Client: My target is a bacterial RusA family crossover junction endodeoxyribonuclease. The site mixes exposed greasy side chains with charges and backbone groups, so how does a minibinder cover the former while satisfying the latter?

The target is: MTSAVWDKRTFLRKILDKDDATVALVFEVPGDPKPYSPAKKGPFGWYDPRSPEKETARWYFRVQYSLPPIRKAVAVGFVFEMPIPKSWSKKKRKAAANGEMPHQTKPDIDNLIKLIADCMKGIVLRDDNQIAKLSPEPVKKYSEKPKTTIWVTEL

The starting binder is: SERERIMREVAELKEEFLDRFFEKVEGNPNMTQKDADALLQDQKNFADETIQKYSGQPESTLRAIQLALNKQAGLPIPFLDDVVDEAERRRRQ

Backbone model:
């Protein structure tokens, strides 16, 4: 189950009828999904190799979320839309774009989740330990328009 | 009810914001990423100001407003390509 998004009219009706307790907030972060990476020692000392990607993701969460961080336990779902290698044939790229090929290379889906969860900390969530459930089921797949989609539902 | 009145007010504010937002997109045929970033900031300011306007309301009402300011309710997520595509979609309607 990769979509918890309702059409606009159904969504607005649920809000008006106070049936909003189970409605997920949906967040989008554009660009190639990037995995968590711990600080590394390079020729110039220690650095965070994902700092620019984290700053970008945090900016998008701040655009999409204007309340204090959620204090309750949450369920969080993820869809990671990964770039299709340009070196692939036109036929293979089309098959990937149509969902006919599972994404089975790096980055690992758990490291993709970890980076995004870290970026939600302090903005959408108080702490990523509030993630009690991964729902809808996380997915990593190919796409011609890479992005990350996140669902957050209070429990 | 008070919640229903507030949600109607938020919907009106959203439509006014969206009109101004897409007027800027349509008025800038050579939009750069810097221009899209400025529109993102406008959207953030609008969302923050709308929440602040109702800051004295119950948490459940504030959550409903936050949901109404989500992409599911028609407030754009401004990637440059998506903003341009959405502007074209609105123009064709």
């Amino acid at each position: 189950m990769t979509s918890a998004v309702w059409d606009k009219r159904t969504f607005l009706r649920k809000i008006l009828d106070k049936d909003d307790a189970t409605v997920a907030l949906v967040f989008e972060v554009p660009g190639d999904p990037k995995p968590y990476s711990p600080a590394k020692k390079g020729p110039f000392g220690w650095y965070d190799p994902r700092s620019p990607e984290k700053e970008t993701a945090r900016w998008y969460f701040r655009v999409q979320y204007s309340l204090p961080p959620i204090r309750k336990a949450v369920a969080v779902g993820f869809v990671f839309e990964m770039p299709i290698p340009k070196s692939w044939s036109k036929k293979k790229r089309k098959a990937a774009a149509n969902g006919e090929m599972p994404h089975q290379t790096k980055p690992d889906i758990d490291n993709l989740i970890k980076l995004i969860a870290d970026c939600m900390k302090g903005i959408v969530l108080r702490d990523d330990n509030q993630i009690a459930k991964l729902s809808p089921e996380p997915v990593k797949k190919y796409s011609e328009k890479p992005k990350t989609t996140i669902w957050v539902t209070e429990l | 009810s008070e919640r229903e009145r507030i949600m109607r007010e938020v919907a009106e504010l959203k439509e006014e914001f969206l009109d101004r937002f897409f007027e800027k997109v349509e008025g800038n045929p050579n939009m750069t990423q810097k221009d899209a970033d400025a529109l993102l900031q406008d959207q953030k300011n609008f969302a923050d100001e709308t929440i602040q306007k109702y800051s004295g309301q119950p948490e459940s009402t504030l959550r409903a407003i936050q949901l109404a300011l989500n992409k599911q309710a028609g407030l754009p997520i401004p990637f440059l390509d998506d903003v341009v595509d959405e502007a074209e979609r609105r123009r064709r309607q």

Consultant: We can compare each round of binder swaps with the parent, the best design so far. All structures, and all verdicts on binding, are computed rather than measured.

Client: Binder Gln66 hydrogen-bonds to the backbone of target Gln64, Ser66 and Leu67, and rests against Tyr65 and Leu67. Does the binder attach better after p.Gln66Lys?

Consultant: No, it is predicted to attach far less well, and no reliable binding arrangement emerges. Glutamine's amide both donates and accepts hydrogen bonds, whereas lysine only donates, so it probably cannot satisfy that stretch of backbone.

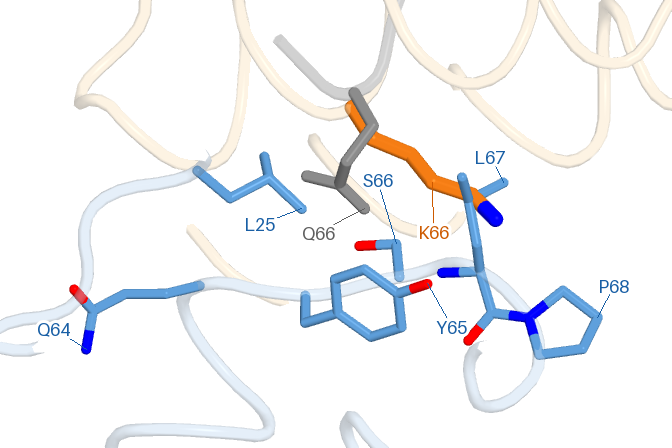
The p.Gln66Lys variant is overlaid on the parent's pose, with the old side chain gray, the new one orange, and target Leu25 and Gln64 through Pro68 blue. Here and below, any dashes link polar atoms that lie close in one sampled model; only those that persist from model to model count as bonds in the text.

Client: Binder Ala11 has no steady contact, while Asp82 pairs with target Lys145 near the like-charged Glu28. How does p.Ala11Gly with p.Asp82Glu look?

Consultant: Promising: predicted binding improves, and this becomes the parent. Binder Gly11 makes no steady contact, and Glu82 forms a salt bridge with target Lys147, still near Glu28. Longer reach may help, but neither swap is tested alone.

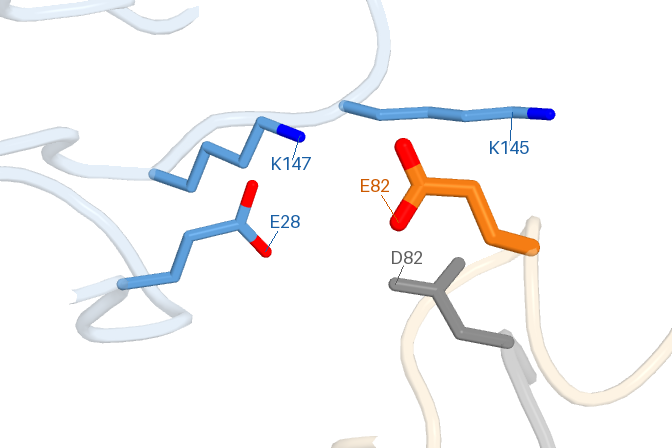
The p.Asp82Glu swap appears with target Glu28, Lys145 and Lys147.

Client: Binder Asp48 hydrogen-bonds to target Ser66. True or false: p.Asp48Gly would favor binding.

Consultant: False; it is predicted to disfavor binding strongly, leaving no convincing pose. Glycine has no side chain to make that bond and may also loosen the binder's second helix.

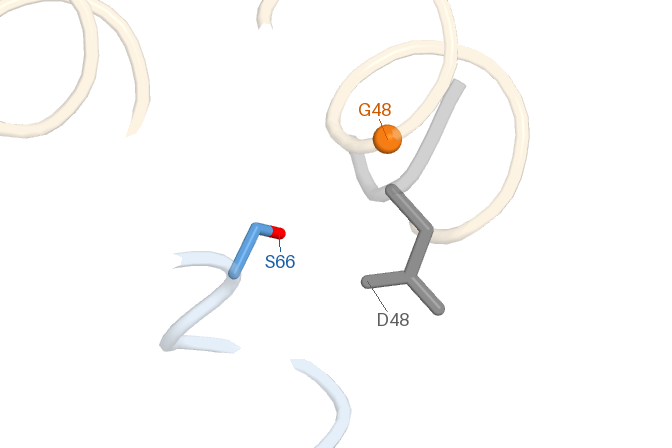
The p.Asp48Gly swap is shown beside target Ser66.

Client: I'm thinking about p.Asp48Tyr at that same contact with target Ser66. Worth it?

Consultant: Probably not; binding is predicted to fall steeply, again without a dependable pose. Since both a tiny and a bulky replacement fail, aspartate's compact carboxylate seems to be what suits this target loop.

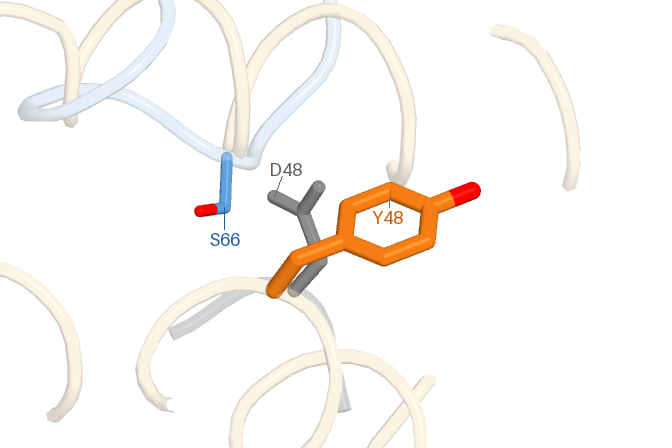
The p.Asp48Tyr variant is overlaid on the parent's pose near target Ser66.

Client: Neither binder Lys14 nor Asp85 holds a steady contact in this parent. How does binding shift with p.Lys14Ile and p.Asp85Phe?

Consultant: It shifts upward in the prediction, and both swaps carry forward. Binder Ile14 nestles against target Leu12 and Ile15, while binder Phe85 finds no lasting partner. The pose moves: binder Glu15, Leu18 and Asp19 gain target Leu12, Phe11 and Lys8 respectively, while binder Arg3, Met7 and Leu67 lose contacts. A greasier first helix plausibly suits this hydrophobic target helix, though credit belongs to the pair.

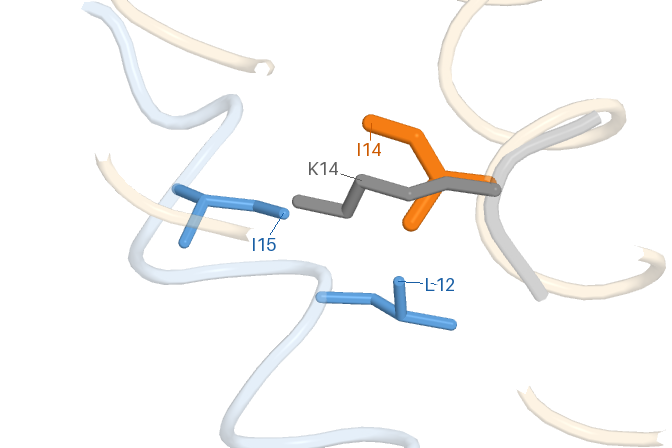
The p.Lys14Ile swap appears with target Leu12 and Ile15, the old binder overlaid on the new pose.

Client: Binder Leu40 lies against target Trp59 and Tyr60, and binder Lys44 against target Arg62 and Val63. Would p.Leu40Phe with p.Lys44Phe outcompete the parent?

Consultant: No, it is expected to lose badly, with no trustworthy placement on the target. Two rigid rings may crowd the space between these helices.

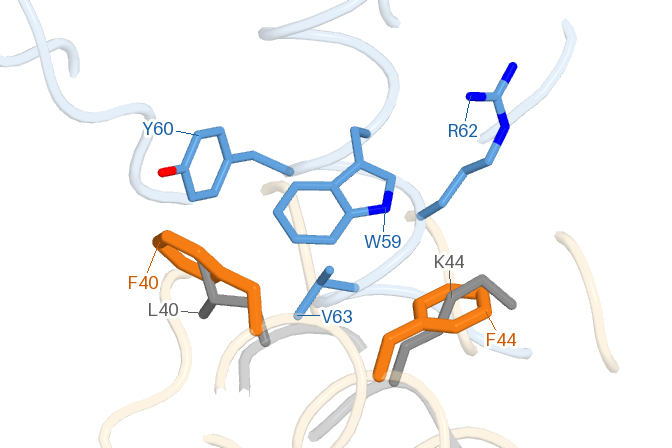
The p.Leu40Phe and p.Lys44Phe variant is overlaid on the parent's pose by target Trp59, Tyr60, Arg62 and Val63.

Client: Binder Glu15 touches target Leu12, and binder Pro78 grazes target Glu28. Is attachment better after p.Glu15Lys and p.Pro78Ala?

Consultant: No, it is predicted to be about as before, so the parent stays. Binder Ala78 has no steady contact, and Lys15 still touches target Leu12. That contact probably uses the carbon stem common to glutamate and lysine.

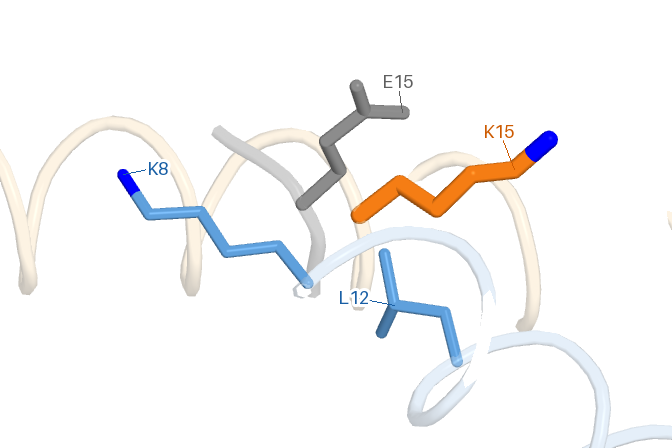
The p.Glu15Lys swap is shown with target Lys8 and Leu12.

Client: Binder Ile77 sits among target Pro30, Tyr60 and Gln64. How does p.Ile77Val look?

Consultant: Poor; modelled binding deteriorates sharply. Binder Val77 loses steady contact, and the pose slides, separating binder Ile14, Glu15 and Leu18 from target Ile15, Leu12 and Phe11 respectively. Isoleucine's one extra carbon apparently helps seat the whole binder.

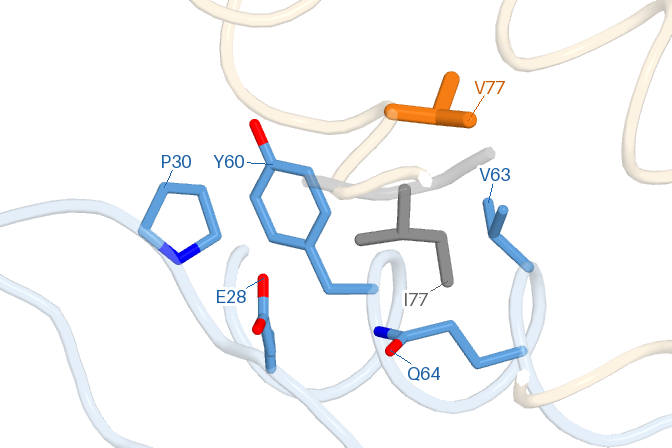
The p.Ile77Val swap appears among target Glu28, Pro30, Tyr60, Val63 and Gln64.

Client: Back to binder Leu40, against target Trp59 and Tyr60. True or false: p.Leu40Pro would favor binding.

Consultant: False; predicted binding is far worse. Binder Pro40 meets target Tyr60 and Val63 but misses Trp59, and the pose shifts at the cost of first-helix packing. Proline has less reach and probably distorts the second helix too.

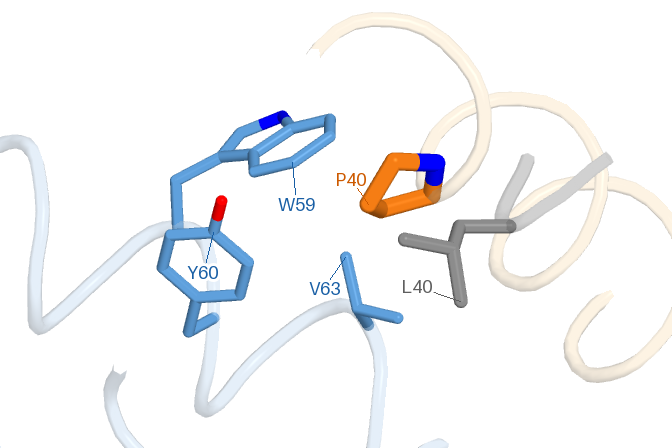
The p.Leu40Pro swap is shown with target Trp59, Tyr60 and Val63.

Client: Binder Glu26 has no steady partner, and Leu67 only brushes target Thr22, Ala24 and Leu25. Are p.Glu26Arg and p.Leu67Asp worth it?

Consultant: Probably not; a large fall in binding is predicted, with no credible pose. Placing aspartate's charge beside a largely nonpolar patch could be costly, but either swap may be responsible.

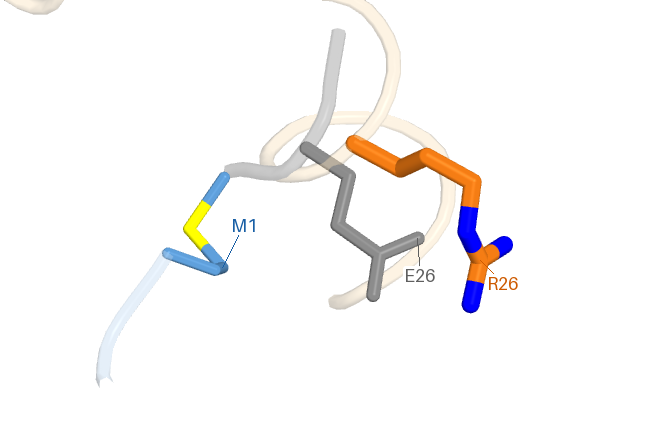
The p.Glu26Arg swap appears with target Met1, the variant overlaid on the parent's pose.

Client: Binder Leu75 contacts target Trp6 and Phe11, and binder Leu40 still meets target Trp59 and Tyr60. How does binding shift with p.Leu40Trp and p.Leu75Gln?

Consultant: Computed binding shifts far downward. Binder Trp40 reaches target Pro30, Tyr60 and Val63 but not Trp59, and binder Gln75 holds nothing steadily. Binder Ile77 also loses target Tyr60. The big ring may displace neighbors while polar glutamine abandons an aromatic patch; their effects cannot be separated.

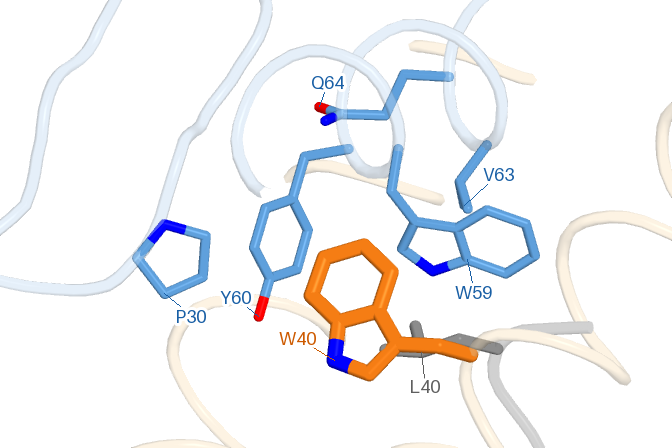
The p.Leu40Trp swap appears among target Pro30, Trp59, Tyr60, Val63 and Gln64.

Client: Binder Leu18 leans on target Phe11, while binder Glu26 remains unpartnered. Would p.Leu18Phe with p.Glu26Met outcompete the parent?

Consultant: No, it is predicted to lose by a wide margin. The binder adopts a different pose, with its Phe18 disengaged and its Met26 against target Glu28 and Pro30. The reshaped first helix may no longer fit its earlier seat.

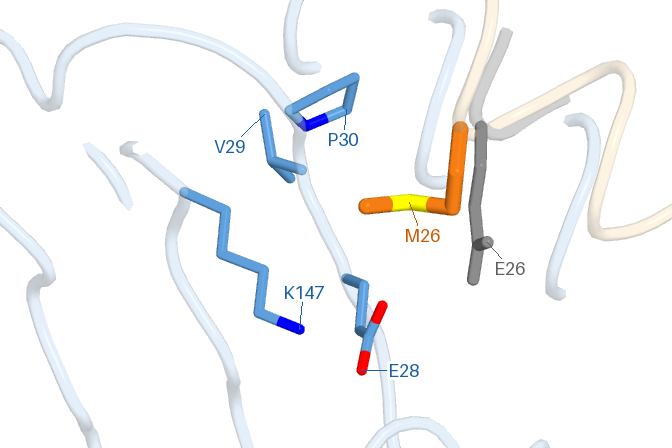
The p.Glu26Met swap appears with target Glu28, Val29, Pro30 and Lys147, the old binder overlaid on the new pose.

Client: Binder Lys44 lies along target Arg62 and Val63. Does p.Lys44His make the binder attach better?

Consultant: No, predicted attachment is much weaker, and the placement becomes uncertain. Together with the earlier phenylalanine variant, this suggests that lysine's long, flexible chain fits where rings do not.

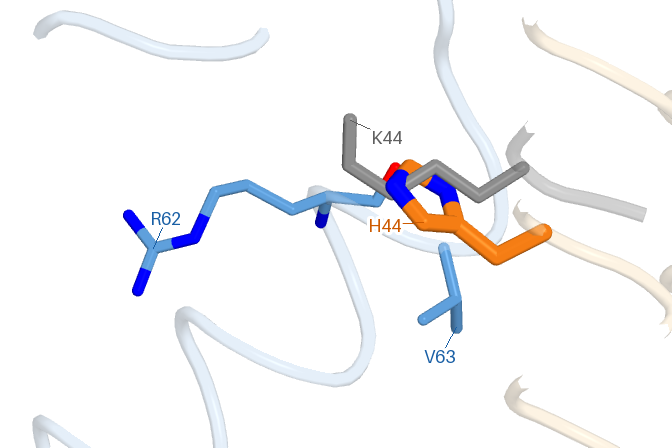
The p.Lys44His swap is shown beside target Arg62 and Val63.

Client: Binder Pro76 makes no steady target contact. How does p.Pro76Leu look?

Consultant: Promising: computed binding improves, making this the parent. Binder Leu76 settles against target Phe11, as does binder Phe22. Binder Leu18 moves from target Phe11 to Leu12, and binder Gln41 hydrogen-bonds to target Trp59. Leucine probably helps bury the target's Phe11 ring, and removing proline may relax the backbone.

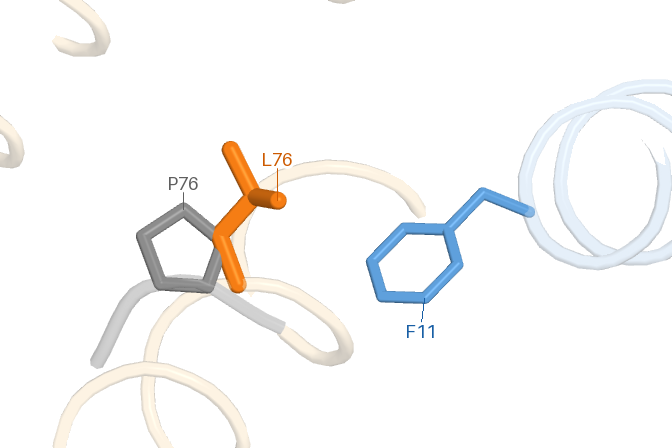
The p.Pro76Leu swap is shown beside target Phe11.

Client: Binder Gln72 touches target Ile15, and binder Leu76 touches target Phe11. True or false: p.Gln72Met with p.Leu76Ile would favor binding.

Consultant: False; predicted binding is essentially unaffected, and the parent stays. Both replacements keep the same partners, although some surrounding contacts rearrange. Similarly sized side chains seem able to cover this patch.

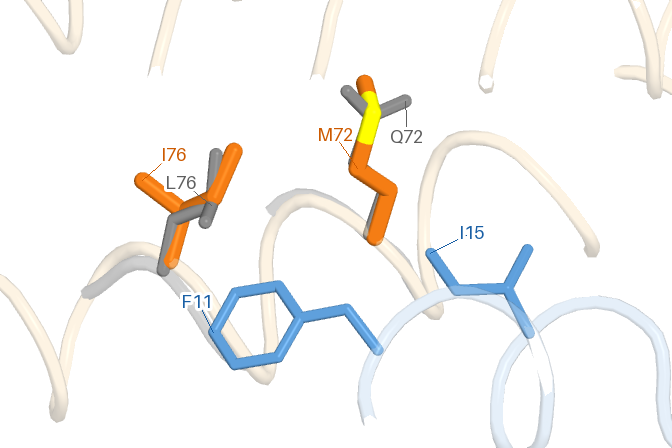
The p.Gln72Met and p.Leu76Ile swaps appear with target Phe11 and Ile15.

Client: Binder Ala73 sits against target Gln64, and binder Glu86 skims target Ser3. Are p.Ala73Arg and p.Glu86Leu worth it?

Consultant: Probably not; binding is expected to drop greatly. Binder Arg73 forms a salt bridge with target Glu28 but approaches the positive Lys147, while binder Leu86 still skims target Ser3. The pose shifts, and binder Leu40 and Gln41 lose target Trp59. Arginine may be too bulky here, though it is not tested alone.

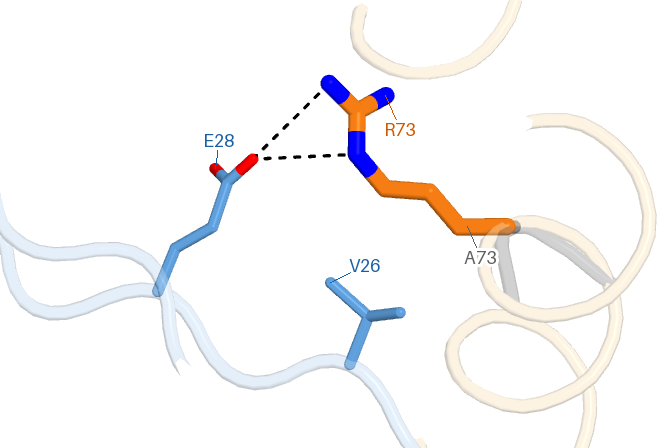
The p.Ala73Arg swap appears with target Val26 and Glu28, the old binder overlaid on the new pose.

Client: Binder Gln33 scarcely reaches target Tyr60. How does binding shift, if at all, with p.Gln33Trp?

Consultant: It shows no appreciable predicted shift, so the parent stays. Binder Trp33 finds no steady partner, and binder Gln41 loses its hydrogen bond to target Trp59. The extra hydrophobic surface probably goes unused.

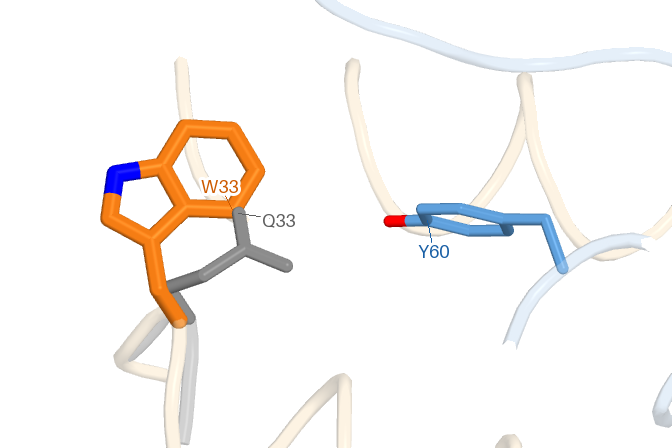
The p.Gln33Trp swap is shown near target Tyr60.

Client: Which design comes out best overall?

Consultant: The one carrying p.Ala11Gly, p.Lys14Ile, p.Pro76Leu, p.Asp82Glu and p.Asp85Phe. It is predicted to bind far better than the start, with a confidently modelled interface.

Its sequence is: SERERIMREVGELIEEFLDRFFEKVEGNPNMTQKDADALLQDQKNFADETIQKYSGQPESTLRAIQLALNKQAGLLIPFLDEVVFEAERRRRQ

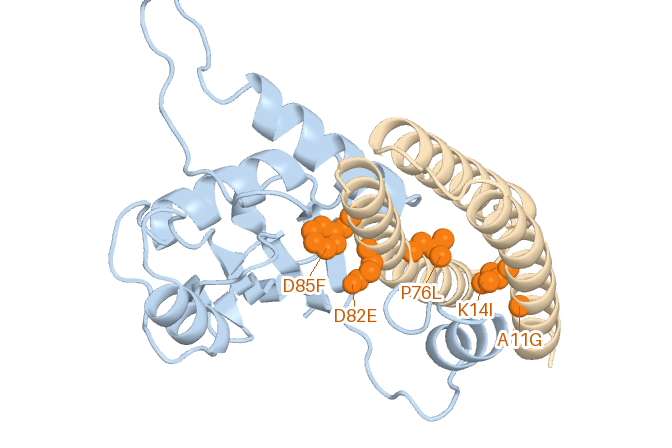
The whole final complex shows the target in pale blue, the binder in pale orange, and side chains that differ from the start as orange spheres.

Client: So what does this target want from a binder?

Consultant: The predictions favor hydrophobic cover for target Trp6, Phe11, Leu12 and Ile15, supplied by binder Ile14, Leu18, Phe22, Leu75 and Leu76. Beside it, binder Glu15 and Asp19 pair with target Lys8, although the charge at binder position 15 appears negotiable. Elsewhere, binder Glu82 ends up paired with target Lys145.

They also favor precise polar partners for target Gln64 through Leu67: an amide at binder position 66 and a short carboxylate at 48. Along target Trp59 through Gln64, they favor the particular shapes of binder Leu40, Lys44 and Ile77, and probably a small residue at 73.

They argue against replacing those polar partners, shortening binder Ile77, or putting proline at 40 or a ring at 44. Less certainly, because the swaps come in pairs, they also discourage rings at binder positions 18 and 40, charge at 67 and 73, and a polar side chain at 75.